Designing a minibinder against NEURL4

The surface we're looking at belongs to human Neuralized-like protein 4, or NEURL4. The patch the binder comes to cover is mostly loops, with a little helix and strand, and it mixes aromatic rings, small residues and charged side chains.

Here is the target sequence: TLEFLENHGKNILLSNGNRTATRVASYNQGIVVINQPLVPQLLVQVRIDFLNRQWTSSLVLGVITCAPERLNFPASACALKRAAWLLRGRGVFHNGLKICEKFGPNLDTCPEGTILGLRLDSSGGLHLHVNGVDQGVAVPDVPQPCHALVDLYGQCEQVTIVNP

And here is our starting design, a helical minibinder of 83 residues: SKEDLAKKLIELYKKALELLEKGASEEEIRKLLEEVVKIAEELGDEYLLDFAELALEWFEDGDLDLLRYYIELALEYAEELLE

The two are predicted to dock like this:
């Protein structure tokens, strides 16, 4: 069963059998990680449950390649260098650098109810799904094993893992 | 004004880079980075605030290469906001 790991950002409260993450303070310290590594054909999906439009930026999605159970998470996913590939706004980021200017929709404008999905293809390519629609390969060759990561950043105050 | 605050934030980051290159005292650099946090809070842009708090964290951890790297990313972002 897919759940968020108990090791998470300091401002996160887990509920709903650890399938719902809520950021209960501030705009950051909201990193959560899915408890199972991505394997080919596993689709990890989260629904945006609650946004606070006071902020202008929103959630970050991605993968990390280090073992997440004891990782000391930084305040935001943007501080995860070599271990992470991140989808932020319209861009794709690795090692703090934007490696793709424009991929998929602008995550900062996704409304409540949006379902965002991550999966690896058989070649190690990372795909983003938006409301069930595959947006293509965001990152062509992600090292394995890796885990899906959500940073409940800025606007995004609650997400829930949903079944495909 | 928000434009004036963003310009001051850019100026302080550039000063911080100069101080790091010169090997200036930790206290002087810390004071600069703390002022950047205050300005970012006033601006209300969460990425500017995030970058500012991360910079102070990297500085306190002694990871000066990461500090320099993220200051340059923050400058790039801040300059885009002024455009």
């Amino acid at each position: 069963t897919l759940e968020f790991l108990e090791n998470h950002g300091k401002n996160i409260l887990l509920s709903n059998g650890n399938r719902t993450a809520t950021r209960v303070a501030s705009y950051n310290q909201g990193i959560v990680v899915i408890n199972q590594p991505l394997v080919p054909q596993l689709l990890v999906q989260v629904r945006i449950d609650f946004l606070n439009r006071q902020w202008t930026s929103s959630l970050v999605l991605g993968v990390i390649t280090c073992a997440p159970e004891r990782l000391n998470f930084p305040a935001s996913a943007c501080a995860l260098k070599r271990a992470a590939w991140l989808l932020r706004g319209r861009g794709v980021f690795h090692n703090g650098l934007k490696i793709c200017e424009k991929f998929g929709p602008n995550l900062d404008t996704c409304p409540e109810g949006t379902i965002l999905g991550l999966r690896l293809d058989s070649s190690g390519g990372l795909h983003l799904h938006v409301n069930g629609v595959d947006q293509g390969v965001a990152v062509p060759d992600v090292p394995q094993p890796c885990h899906a990561l959500v940073d409940l950043y800025g606007q995004c105050e609650q997400v829930t893992i949903v079944n495909p | 004004s928000k434009e004036d605050l963003a310009k001051k934030l850019i100026e302080l980051y550039k000063k911080a880079l100069e101080l790091l290159e010169k090997g200036a005292s930790e206290e002087e650099i810390r004071k600069l980075l703390e002022e950047v946090v205050k300005i970012a809070e006033e601006l209300g842009d969460e990425y500017l605030l995030d970058f500012a708090e991360l910079a102070l964290e990297w500085f306190e951890d002694g990871d000066l290469d990461l500090l320099r790297y993220y200051i340059e990313l923050a400058l790039e972002y801040a300059e885009e906001l002024l455009e």

Every structure and every verdict on binding here is computed, with no experiment behind it. We compare each mutant with the parent, meaning the best design so far.

1. We begin with L49I, L66W and Y69E in the binder. The direction of predicted binding: none, with mutant and parent equally poor. Position 49 sits in helix 3, and the other two sit in helix 4. Neither design can be placed reliably on the target, so we have no contacts to interpret, and we keep the start.

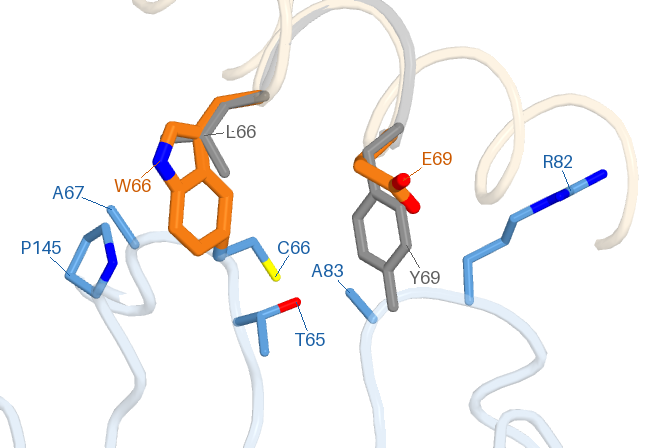
L66W and Y69E near target T65, R82 and P145, with the old binder laid onto the new pose, old side chains in gray, new ones in orange and target residues in blue. These views use one predicted model apiece and draw its polar contacts as dashes; the text counts only contacts that most of the models share.

2. Here's my read on L49I with W58E: probably no real difference in predicted affinity. In helix 3, we reshape one hydrophobic side chain and swap a large ring for an acid. The binder's placement remains just as uncertain, and the parent stays.

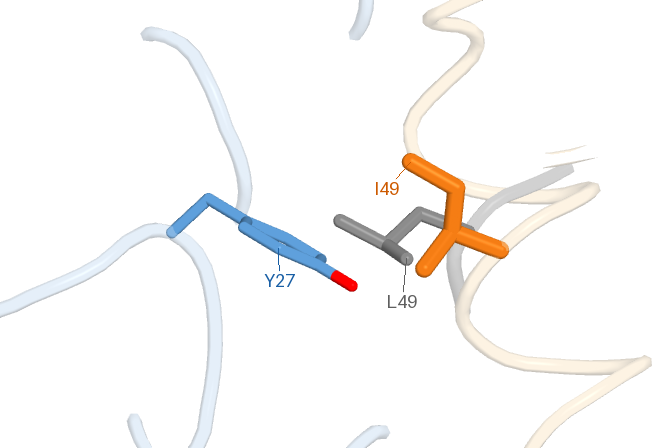
L49I, shown with target Y27.

3. Against the target, L49I with L66Q makes for an equally poor predicted binder. Polar glutamine at position 66 leaves us where bulky tryptophan did, without a trustworthy model of the complex. Neither mutation is kept.

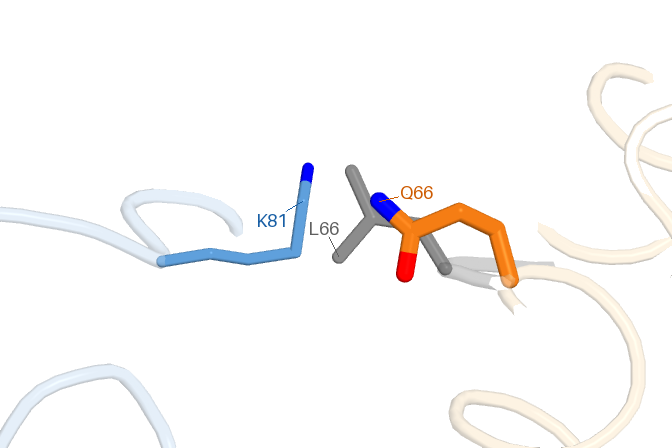
L66Q, shown with target K81.

4. The mutant carrying E46L, L49I, F51Y, E53K and L66D is predicted to bind the target far better. Now we have a defined interface. In helix 3, L46 nestles against target Y27, W55 and Y153, while its backbone hydrogen-bonds to target T56 and Y153. Leucine plausibly suits those rings better than glutamate, whose charge is costly to bury. Binder Y51, with a hydroxyl that phenylalanine lacks, hydrogen-bonds to target R88. In helix 4, D66 forms a salt bridge with target K81, something leucine, tryptophan and glutamine cannot do. Binder I49 only grazes target Y27, and K53 has no lasting partner. We can't credit any one mutation, and all five go into the new parent.

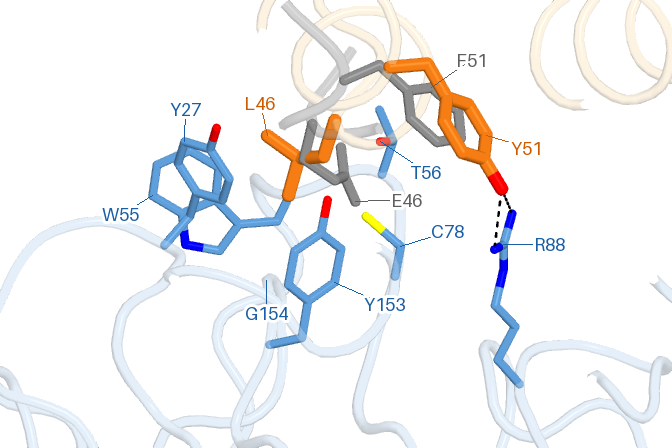
E46L and F51Y, shown with target Y27, W55, T56, R88 and Y153.

5. Take D50Y, W58E and L73Y. The direction of predicted binding: sharply downward. In the parent, D50 in helix 3 hydrogen-bonds to target Y27, S76 and Y153, W58 leans on target K81, and L73 in helix 4 rests on target G96. The mutant no longer settles into a reliable position, so we drop it. My suspect is D50Y, since a bulky ring would struggle to reproduce a small acid's hydrogen bonds, but the other mutations may contribute.

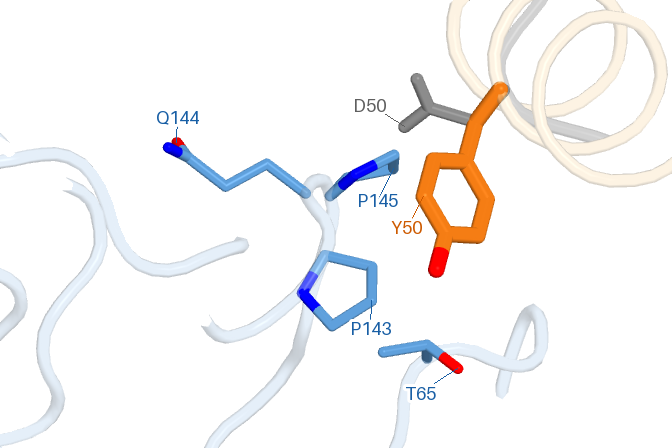
D50Y near target T65, P143, Q144 and P145, with the old binder laid onto the new pose.

6. My read on L20V, W58E, D61R, E72Q and E76M: a gain in predicted affinity. The binder's E76, in helix 4, has a salt bridge with target K98 but also lies near the like charge of target E101. Neutral methionine gives up both, and relief of that repulsion may outweigh the lost attraction. Binder positions 20, 61 and 72 make no stable contact before or after. Target K81 loses its packing with binder residues 58 and 66 and meets binder Y69 instead, while binder Y69 and Y70 lose hydrogen bonds to the target backbone at L97 and C78, respectively. The cause of the gain isn't isolated, though W58 is evidently dispensable here. This mutant becomes the parent.

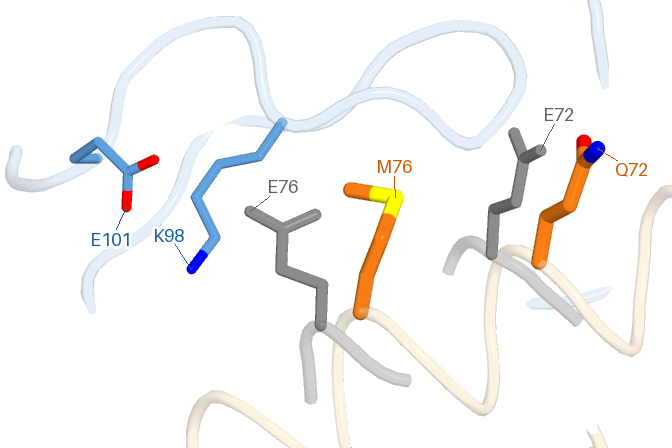
E76M and E72Q, shown with target K98 and E101.

7. Against the target, E41K, K53Q and M76L make for an essentially unchanged binder, by prediction. None of the three old side chains holds a contact. Afterward, Q53 brushes target Y27, L76 brushes target L97, and K41 in helix 2 stays unengaged. Binder Y47 also gains a hydrogen bond to target R88, so an extra bond need not mean a better design. We keep the parent.

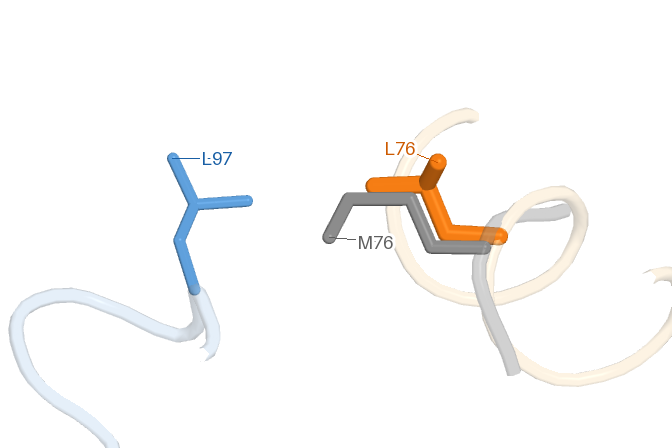
M76L, shown with target L97.

8. The V20L and Q72K mutant is expected to bind the target about as well as the parent. Position 20 in helix 1 and position 72 in helix 4 have no persistent target contact in either design, which fits the flat result. Neither mutation goes forward.

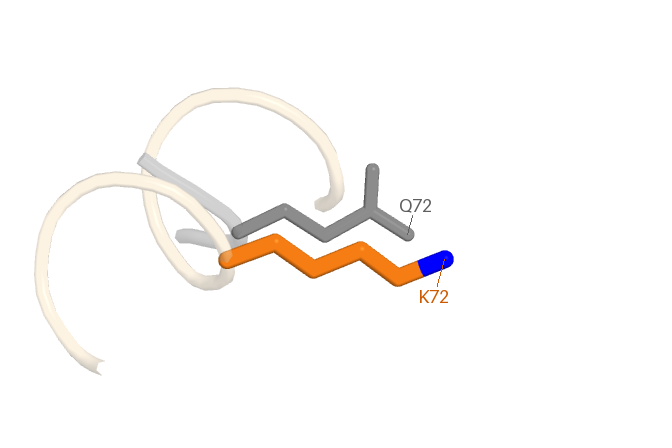
Q72K, with no target residue near enough to draw.

9. Now L73N, alone. The direction of predicted binding: essentially none. Leucine lies against target G96, whereas the more polar asparagine hardly reaches it. Meanwhile, binder D66 and M76 pick up packing with target K81 and K98, respectively. Either that compensates or the leucine contributes little. The parent stands.

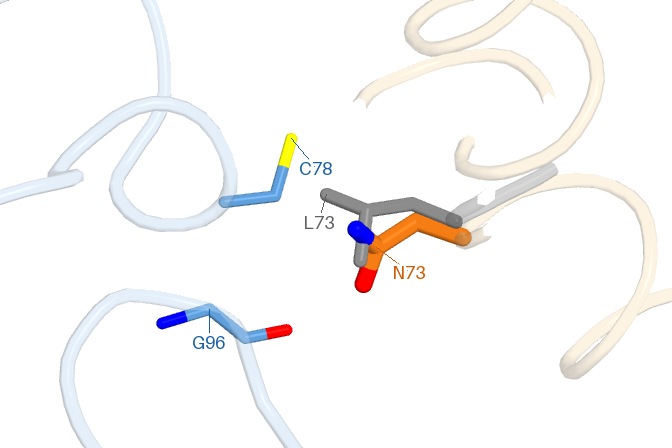
L73N, shown with target C78 and G96.

10. Here's my read on E41K, Q72K and E79K: probably no real difference in computed affinity. These lysines in helices 2 and 4 make the binder less negative but, like the residues they replace, find no steady partner on the target. The hydrogen bond from binder Y47 to target R88 appears again, still without overall benefit. We stay with the parent.

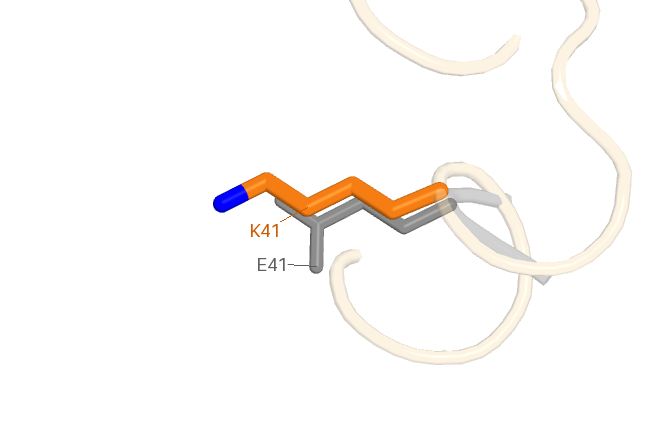
E41K, with no target residue near enough to draw.

11. Against the target, Q72K, E79K and E83K make for a slightly better predicted binder. Position 72 goes from no stable contact to skimming target L97, while 79 and the terminal residue 83 remain unengaged. The contacts don't really explain the gain. Q72K and E79K have already appeared without benefit, which hints at E83K, but we haven't seen it alone. All three enter the new parent.

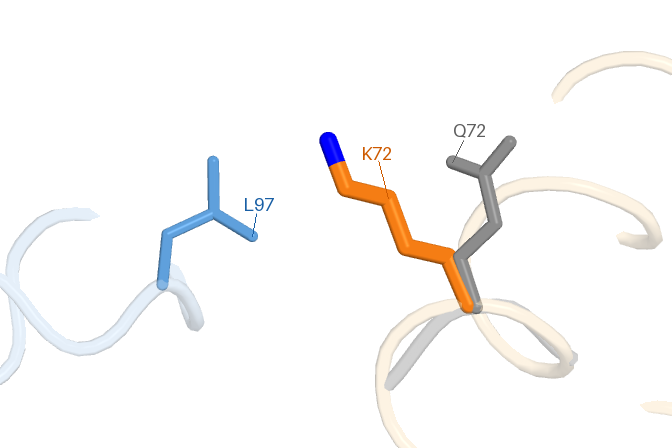
Q72K, shown with target L97.

12. The Y47Q mutant is predicted to bind the target far worse, and here a single mutation is responsible. In helix 3, Y47 fits against target S57, C78, R88 and Y153. Glutamine keeps only the packing with R88, though it hydrogen-bonds to target S76 and, through its backbone, to Y153. The neighbors change too. Binder L46 loses its backbone bond to target T56, and binder D50 loses its bond to target S76 and its packing with C78. New contacts, from binder D50 to target N28 and from binder Y51 to target C78 and A79, don't make up the difference. I infer that the ring both fills this site and keeps the helix seated. We keep tyrosine.

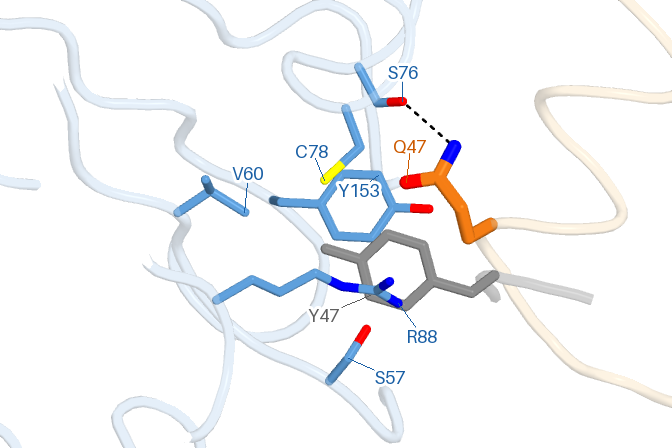
Y47Q, shown with target S57, V60, S76, C78, R88 and Y153.

13. Consider G44T. The direction of predicted binding: slightly downward. In the loop leading into helix 3, glycine and threonine both just graze target T56, so the contacts offer no explanation. Perhaps the turn prefers backbone angles that come more easily to glycine. The parent is retained.

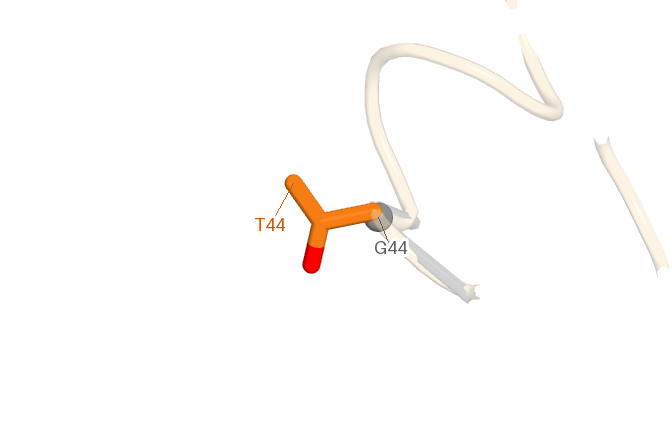
G44T, with no target residue near enough to draw.

14. My read on E42K, L43T and M76L: probably no real difference in modelled affinity. Positions 42 and 43, in helix 2, hold no target contact either way. In this parent, M76 rests against target L97, and leucine touches it more lightly. As before, the design seems to accept either hydrophobic side chain there. The parent stays.

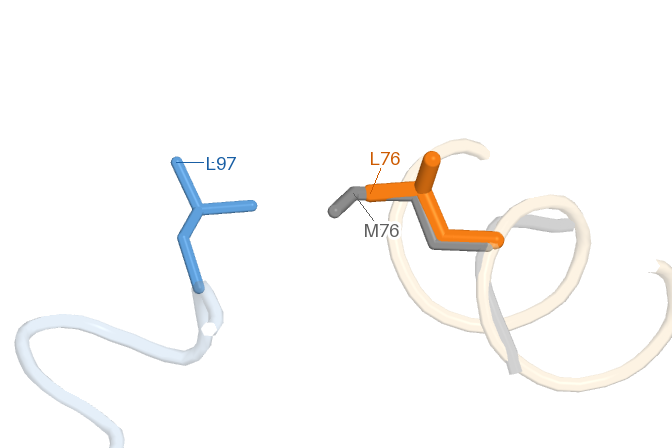
M76L, shown with target L97.

The best design overall is mutant 11, predicted to bind far better than the start, with a confidently modelled interface.

Here is its sequence: SKEDLAKKLIELYKKALELVEKGASEEEIRKLLEEVVKIAEELGDLYLIDYAKLALEEFERGDLDDLRYYIKLALMYAKELLK

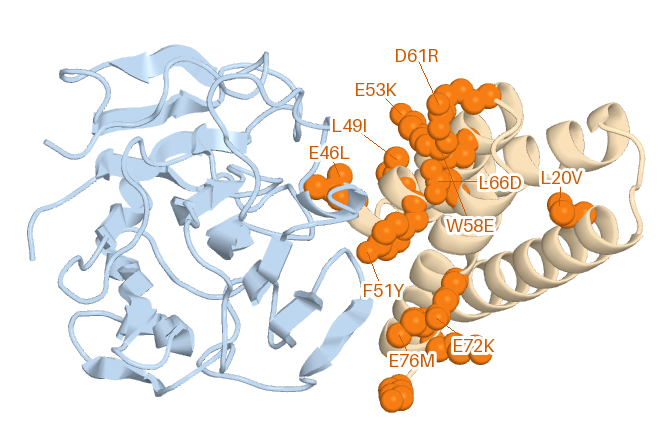
The whole final complex, with the target in pale blue, the binder in pale orange and side chains that differ from the start as orange spheres.

So what does this target want? The predictions favor an interface carried by binder helix 3. That means a hydrophobic leucine at 46 against target Y27, W55 and Y153, and a tyrosine at 47 against target S57, C78, R88 and Y153. It also means a compact acid at 50, hydrogen-bonding to target Y27, S76 and Y153, a tyrosine at 51 reaching target R88, and a leucine at 54 on target A79. Of these, only Y47 is tested alone, and L54 is never varied.

Helix 4 appears to play a supporting role. Its D66 pairs with target K81, and its Y69 lies against that lysine while hydrogen-bonding to the backbone of target N95. Binder position 73 accepts leucine or asparagine, and 76 accepts methionine or leucine.

The predictions argue against trading the binder's ring at 47 for glutamine and, mildly, against threonine at 44. With less certainty, because those mutations come in groups, they also disfavor a bulky ring at 50, an acid at 46 among the target's aromatics, and an acid at 76 beside target E101.